Researcher: The target is an Activator of Hsp90 ATPase 1 family protein from Pseudomonadota: MTALYDGLQFKTPLEAQWAAFFDLAGWEWRVNPSPVGDWSPDLRVSFPCGHTECSGSHTLLVSVLPISNVEDFGTHPALSYSYSVPGTKADAGAVFGSSPTVTRWEMAHGAGGGLDDVTYWVENASALWTKAATLVS

The starting antibody Fv, numbered sequentially along each chain, is: VH: EVQLVESGGGLVQPGGSLRLSCAASGYTFIVGWIHWVRQAPGKGLEWIGGIRVYTGNTIFSPKFKGRFTISADTSKNTAYLQMNSLRAEDTAVYYCARSYGRSRLAYWGQGTLVTVSS VL: DIQMTQSPSSLSASVGDRVTITCRASSSDDDDEYHWYQQKPGKAPKLLIYSASNLASGVPSRFSGSRSGTDFTLTISSLQPEDFATYYCQQDGFFPGGATFGQGTKVEIK

In silico complex, binder last:
């Protein structure tokens, strides 16, 4: 089942809702980035970071999955790309599920790093997620 | 139908200020970006900057940062270009455009002429 | 600063000719997208090709686009009288964001 957002036809309503969410959160996004080996990400996203070590932003290659529990991401190929994605400028592969709390990646940030999710980077993520759903058709 | 209508152009003296308006209709105004692009007589297109309507964040060509500002009023479905310290070389037709994504300029207004002359 | 350099600046061609316009970006990144616009005299620009090779809505199939690294090509396979216009390429920069245009290519029909 496809959905329309921002003049684009997305493969699923969930992908469209993520795109709308990124716009509301001030993130940048593109659809259908180039494959990484056998893995085909659904989206490329970027968001600002204030540390100069981060070059002003972070970039993720994202698989969108209809999954409602972080533990159900399992060994998805996206998660094998921590701290870099070879041949790209992305900081990590990421999986984004059915809500902002069901997201996971691992990247460097400032002088440190580790596991991350959307709620660490987006204030009021739950409210924006609900609003994003209203913008998809 | 998506429609964008620019207004506010006219004759202004060097050193003056002018605010252009871009009235938008036919789509959900908070979705996406509005950009300003100008074209001097006989010249090519020159991107000025854009605004993500929902967040208010702006991006600018380095040439225009500081002299021009961009804003939007969601209650009026209107974006604005504020131009200050105008010079003769700012004489141009000014277009607003709605993008898909950040800068794929899918819809354009018909433009408004600004003439800077003493 | 990104520069988009178009070639040629102008050309004359006959109806039915194959026309090729090129554009070169000063730097290339897989994150950036590239678009082509058509502008007829006295009119606003119109999106023609997006993401290097996709036709915008309502654009005839005689138009096509391609990318090779930093080089971008717009082709009109069989020039029609209504194709008299100036064509612009544009970089839709991902990071940093931007909308830099090439200087334009004027296509005149003999």
């Amino acid at each position: 089942m496809t959905a329309l957002y921002d003049g684009l036809q997305f493969k699923t309503p969930l992908e469209a809702q993520w795109a709308a969410f990124f716009d509301l959160a001030g993130w940048e996004w593109r659809v259908n980035p180039s494959p990484v080996g056998d893995w085909s990400p659904d989206l490329r996203v970027s968001f600002p970071c204030g540390h100069t070590e981060c070059s002003g932003s972070h970039t993720l290659l994202v698989s969108v999955l209809p999954i409602s529990n972080v533990e159900d991401f399992g060994t998805h190929p996206a998660l094998s790309y921590s701290y870099s994605v070879p041949g790209t400028k992305a900081d990590a592969g990421a999986v984004f599920g059915s809500s902002p709390t069901v997201t996971r990646w691992e990247m460097a940030h400032g002088a440190g790093g580790g596991l991350d999710d959307v709620t660490y980077w987006v204030e009021n993520a739950s409210a924006l997620w609900t609003k994003a759903a209203t913008l998809v058709s | 139908e998506v429609q964008l209508v620019e207004s506010g152009g006219g004759l202004v003296q060097p050193g003056g200020s002018l605010r252009l308006s871009c009235a938008a209709s036919g789509y959900t105004f908070i979705v996406g970006w509005i950009h300003w692009v100008r074209q001097a007589p006989g010249k090519g297109l020159e991107w000025i900057g854009g605004i993500r309507v929902y967040t208010g964040n702006t991006i600018f060509s380095p040439k225009f940062k500081g002299r021009f500002t961009i804003s939007a009023d969601t209650s009026k479905n209107t974006a604005y270009l504020q131009m200050n310290s105008l010079r003769a070389e700012d004489t141009a037709v000014y277009y607003c455009a709605r993008s898909y994504g950040r800068s794929r300029l899918a819809y354009w207004g018909q433009g408004t002429l600004v003439t800077v002359s003493s | 600063d990104i520069q988009m350099t178009q070639s040629p600046s102008s050309l004359s061609a006959s109806v039915g000719d194959r026309v090729t316009i090129t554009c070169r970006a000063s730097s290339s990144d897989d994150d950036d997208e590239y678009h082509w616009y058509q502008q007829k005299p006295g009119k606003a620009p119109k999106l023609l090709i997006y993401s290097a090779s996709n036709l915008a809505s309502g654009v005839p199939s005689r138009f096509s686009g391609s990318r090779s690294g930093t080089d971008f090509t717009l082709t009109i396979s069989s020039l029609q009288p209504e194709d008299f216009a100036t064509y612009y390429c544009q970089q839709d920069g991902f990071f940093p964001g931007g909308a830099t245009f090439g200087q334009g290519t004027k296509v005149e029909i003999k």

Modeller: All structures and binding effects here are computational predictions, with no experimental measurements behind them.

Researcher: What does light G97P, in CDR-L3, do?

Modeller: The modelled interface improves, making this mutant the incumbent. Neither glycine nor proline holds a steady target contact, but nearby light F95 now meets target S46, while heavy Y100 leaves target D6. Proline may help by stiffening the loop.

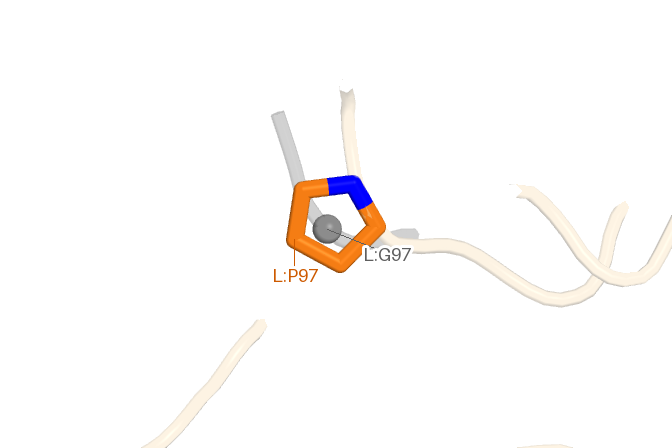
Light G97P, with no target residue near enough to draw; close-ups show old side chains in gray, new ones in orange and target residues in blue. These views use one predicted model apiece and draw its polar contacts as dashes; some don't hold up in repeat predictions, and the text doesn't count them.

Researcher: What about heavy Y100N, in CDR-H3, with light F94V, in CDR-L3?

Modeller: The pair scores far below the incumbent, and the mutant cannot be placed reliably. Heavy Y100 lies against target G7, while light F94 spans target strand residues E28, W29, R30, R44 and S46. Losing either ring could be responsible.

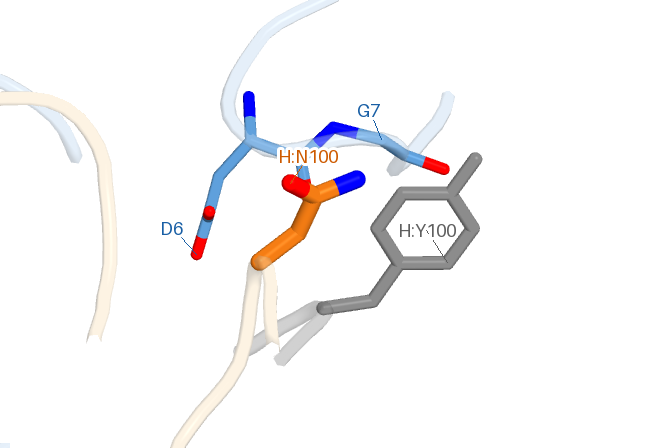
Heavy Y100N laid onto the earlier design's pose, with target D6 and G7.

Researcher: And heavy Y100V alone?

Modeller: It is predicted to strengthen binding and is carried forward. Valine keeps the contact with target G7 and adds L8, a natural hydrophobic partner. This position evidently needs no aromatic ring.

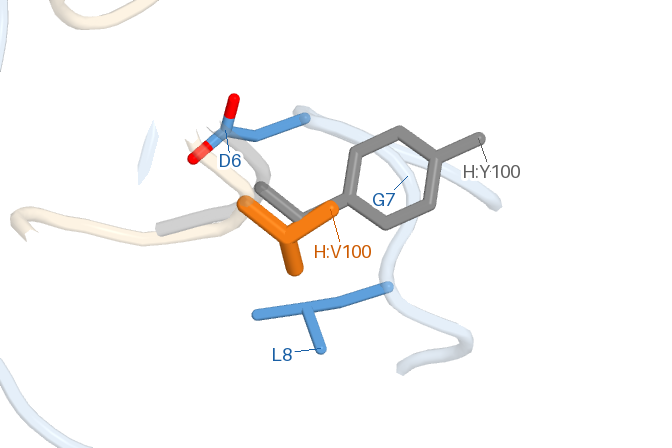
Heavy Y100V with target D6, G7 and L8.

Researcher: How does heavy V31I, in CDR-H1, fare with light F94P?

Modeller: The modelled interface deteriorates sharply, leaving no dependable pose. In the incumbent, heavy V31 nestles against target Y5, D6 and L135. Isoleucine adds little bulk, whereas proline removes the broad light F94 ring and constrains the backbone. I suspect the proline, but the edits are not separated.

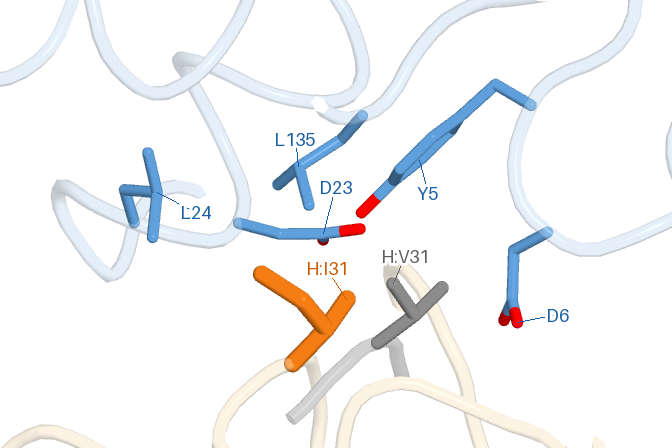
Heavy V31I with target Y5, D6, D23, L24 and L135.

Researcher: What happens with heavy R102G, in CDR-H3?

Modeller: It is expected to hurt badly. Arginine forms a salt bridge with target E28, despite sitting near the like-charged R30; glycine only grazes them. Heavy G101 also loses its backbone hydrogen bond to target D6, and heavy V100 leaves G7, so the loop may depend on that arginine as an anchor.

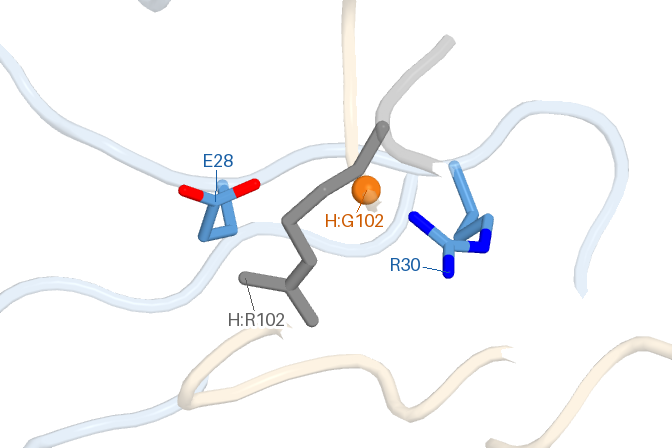
Heavy R102G with target E28 and R30.

Researcher: And heavy S99L, in the same loop?

Modeller: That mutant scores below the incumbent. Serine and leucine both merely brush target D6. Some contacts appear elsewhere, but heavy V100 loses target L8, suggesting that the extra bulk shifts its neighbour.

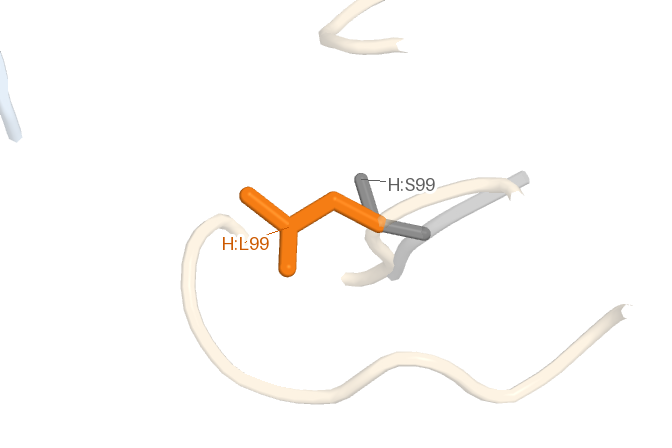
Heavy S99L, with no target residue close enough to show.

Researcher: What does light D29A do in CDR-L1?

Modeller: It is predicted to diminish binding greatly. Aspartate forms a salt bridge with K89 in a target loop. Alanine, short and uncharged, has no lasting target contact, which points to that charge pair as important.

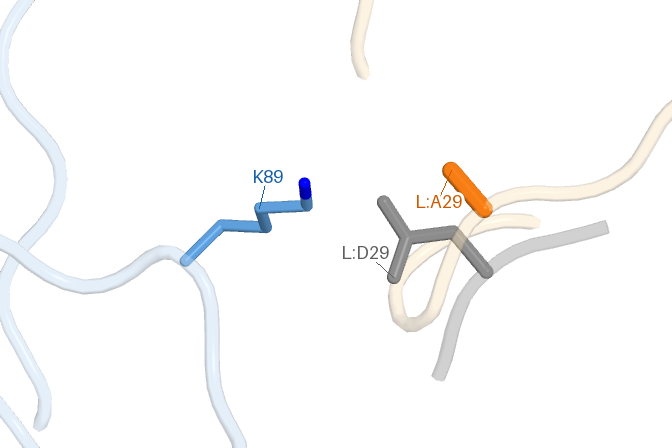
Light D29A with target K89.

Researcher: What about light D29V?

Modeller: Valine scores far below the incumbent, with no trustworthy pose. It is close to aspartate in size but cannot pair with the charge of target K89, so filling the space seems insufficient.

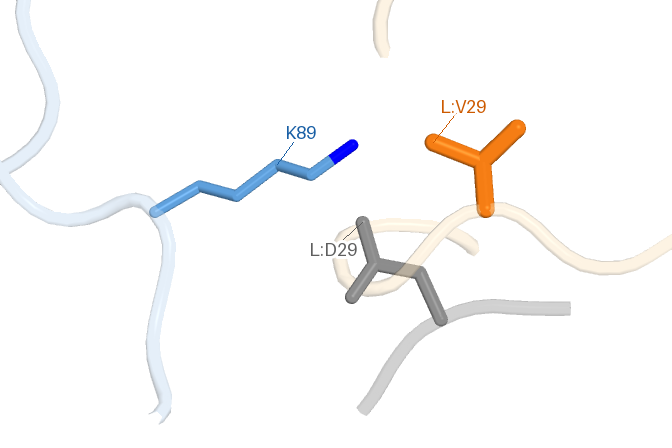
Light D29V with target K89.

Researcher: How does heavy Y54E, in CDR-H2, turn out?

Modeller: It is predicted to weaken binding substantially. Tyrosine rests against target helix residues L24 and K131. Glutamate gains a salt bridge with K131 and touches L135, but gives up L24, and heavy R52 loses its backbone hydrogen bond to target G26. The new charge pair apparently cannot replace the ring's nonpolar surface.

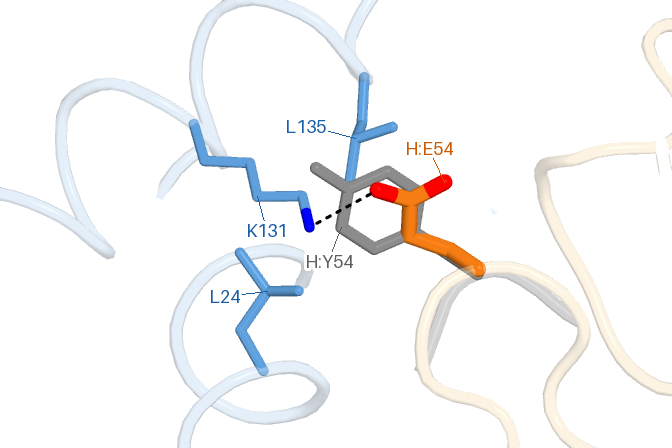
Heavy Y54E, with the old binder laid onto the new pose, beside target L24, K131 and L135.

Researcher: And light D29W?

Modeller: The modelled interface deteriorates, though less than with alanine or valine. Tryptophan leans against target K89 without a salt bridge, and heavy R52 loses some contact with target D23 and G26. The ring may partly compensate for the missing charge, but aspartate stays.

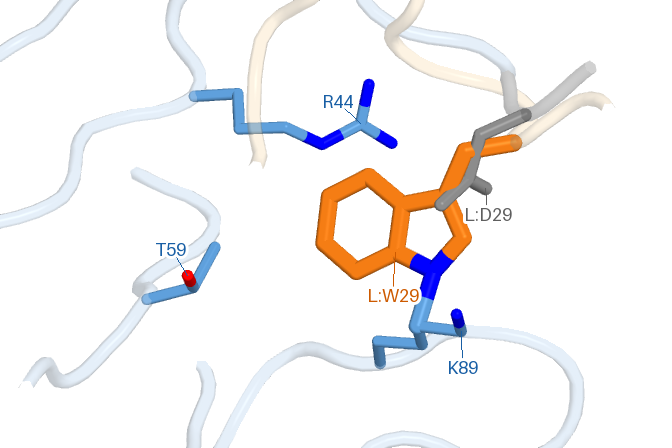
Light D29W with target R44, T59 and K89.

Researcher: What does light F94E do by itself?

Modeller: It is expected to hurt severely, and the pose becomes uncertain. Although target R30 and R44 are positive, glutamate lacks phenylalanine's flat surface and would sit near target E28. Losing this ring could also account for both earlier paired mutants, without clearing their heavy-chain edits.

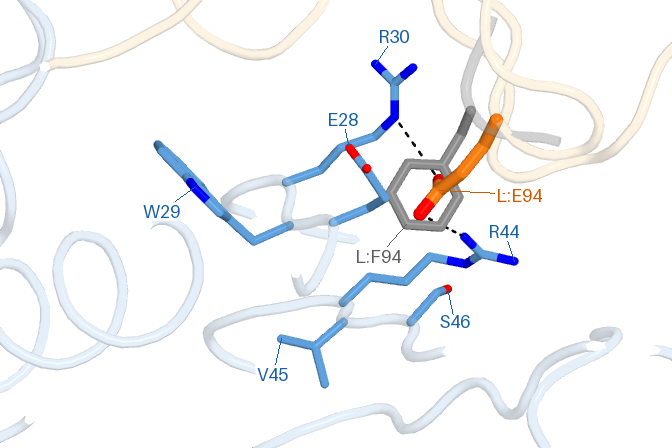
Light F94E with target E28, W29, R30, R44, V45 and S46.

Researcher: What about heavy S99I with heavy R104W, both in CDR-H3?

Modeller: Together they are predicted to weaken binding. Isoleucine, like serine, only skims target D6, and tryptophan loses arginine's faint contact with target L8. Heavy R102 shifts toward target W29 and R30, while heavy V100 leaves L8, as it does with heavy S99L. Bulk at heavy 99 may be the shared problem, though tryptophan could contribute.

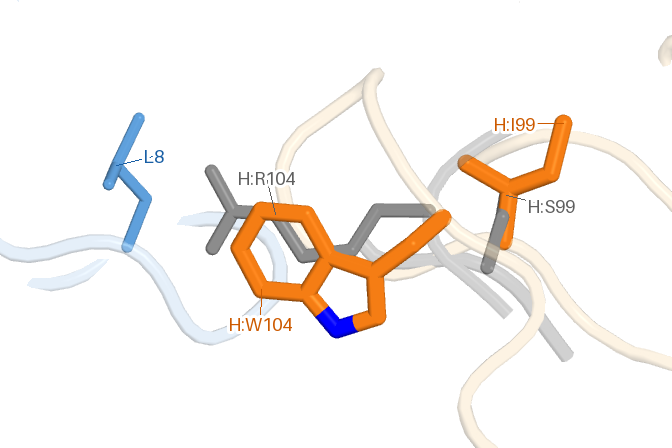
Heavy S99I and R104W with target L8.

Researcher: How do light G93V and light F95Y fare together in CDR-L3?

Modeller: They are predicted to boost binding, and both join the incumbent. Valine, like glycine, hardly reaches target R30. Tyrosine settles against target E28, S46 and S57, where phenylalanine makes only glancing contacts. Light P97 also reaches target E28, and heavy I30 meets L135. The loop may be better seated, but neither edit can take sole credit.

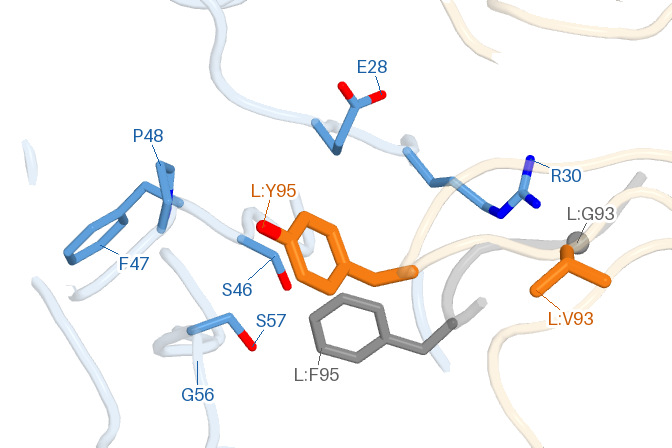
Light F95Y and G93V with target E28, R30, S46, F47, P48, G56 and S57.

Researcher: And heavy T55S, in CDR-H2?

Modeller: Serine scores below the incumbent. Threonine lightly touches target D23, L24 and G26; without the methyl group, only the brush with D23 remains. Such faint contacts offer only a tentative explanation.

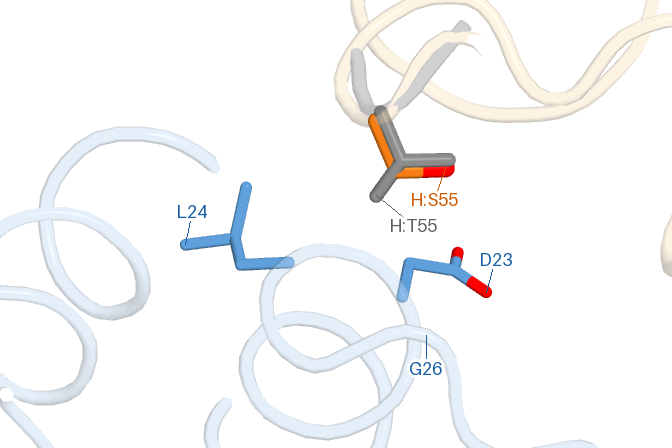
Heavy T55S with target D23, L24 and G26.

Researcher: What happens with light Y95N?

Modeller: It scores about level with the incumbent, so tyrosine stays. Asparagine trades the ring's contacts with target E28, S46 and S57 for a hydrogen bond to S57. A small polar residue seems able to stand in here.

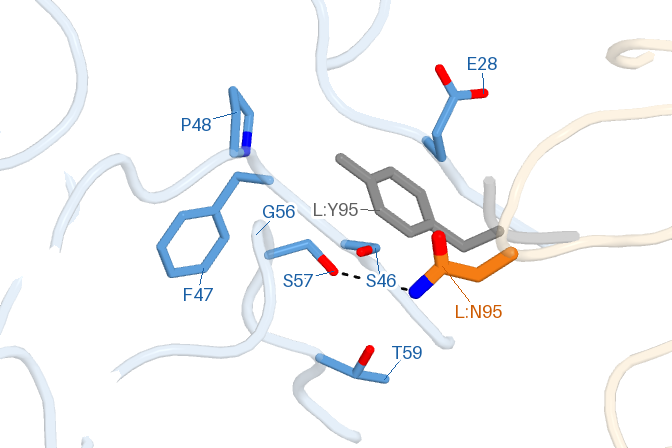
Light Y95N with target E28, S46, F47, P48, G56, S57 and T59.

Researcher: What about light D31S, in CDR-L1?

Modeller: The modelled interface deteriorates markedly. Serine keeps both the backbone hydrogen bond to target R30 and the contact with R44, so local contacts do not explain it. Losing negative charge near those arginines may matter, and heavy V31 also slips away from target D6 and L135.

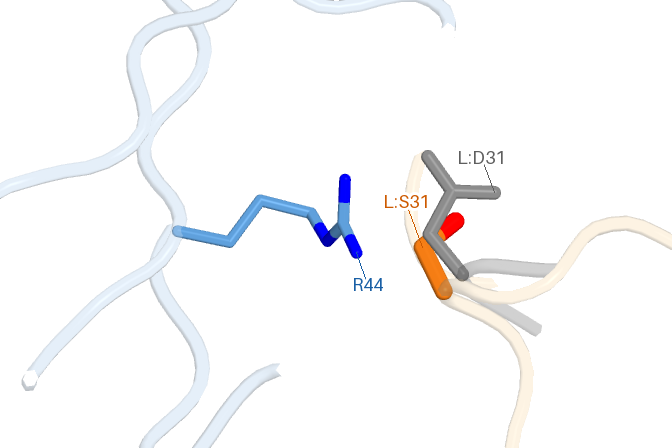
Light D31S with target R44.

Researcher: And heavy V31Y, in CDR-H1, with light D92S, in CDR-L3?

Modeller: The combination is predicted to diminish binding considerably. Tyrosine touches target L135 and hydrogen bonds to its backbone, but abandons Y5 and D6. Serine hydrogen bonds to target R30 without aspartate's salt bridge. Heavy R98 also loses its salt bridge with target D6. Either edit could drive the decline.

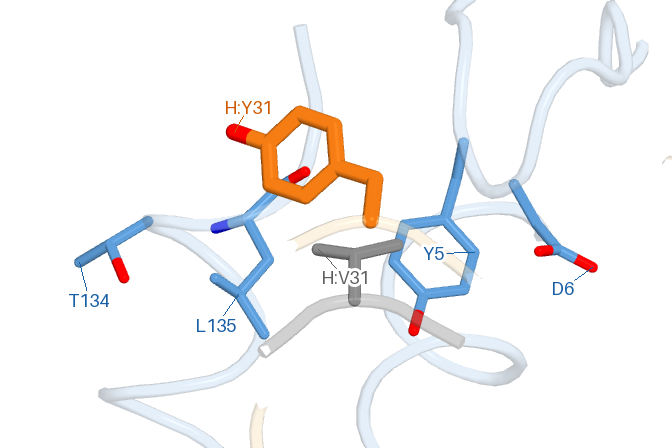
Heavy V31Y with target Y5, D6, T134 and L135.

Researcher: Which design comes out best overall?

Modeller: The one carrying heavy Y100V and light G93V, F95Y and G97P. It scores far above the start, with a confidently predicted interface: VH: EVQLVESGGGLVQPGGSLRLSCAASGYTFIVGWIHWVRQAPGKGLEWIGGIRVYTGNTIFSPKFKGRFTISADTSKNTAYLQMNSLRAEDTAVYYCARSVGRSRLAYWGQGTLVTVSS VL: DIQMTQSPSSLSASVGDRVTITCRASSSDDDDEYHWYQQKPGKAPKLLIYSASNLASGVPSRFSGSRSGTDFTLTISSLQPEDFATYYCQQDVFYPPGATFGQGTKVEIK

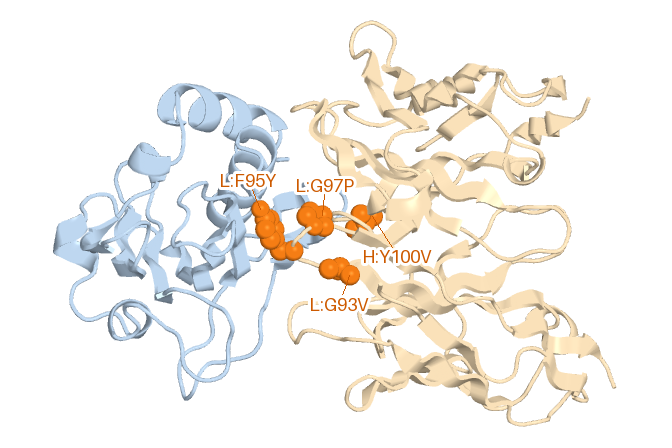
The final complex, with the target pale blue, the binder pale orange and side chains that differ from the start as orange spheres.

Researcher: What does this target want from a binder?

Modeller: The predictions favor an aromatic ring at light 94 across the target's strands, with acidic residues nearby: light D29 for target K89, light D31 beside R30 and R44, and light E33 and D92 for R30. The target's acidic side suits arginines, with heavy R102 at E28, heavy R52 at D23 and E28, and heavy R98 at D6. Among these charged residues, only light D29, light D31 and heavy R102 are tested by single edits.

The models also favor tyrosine at heavy 54 against target L24 and K131, threonine beside it at heavy 55, and compact valine at heavy 100 against target G7 and L8. Heavy V31 covers target Y5, D6 and L135, though it is never varied alone. Light 95 accepts tyrosine or asparagine, and proline suits light 97, perhaps by shaping the loop.

The predictions argue against neutralizing the tested charges, enlarging heavy S99, or replacing the rings at light 94 and heavy 54 with glutamate, even when a positive target residue lies within reach.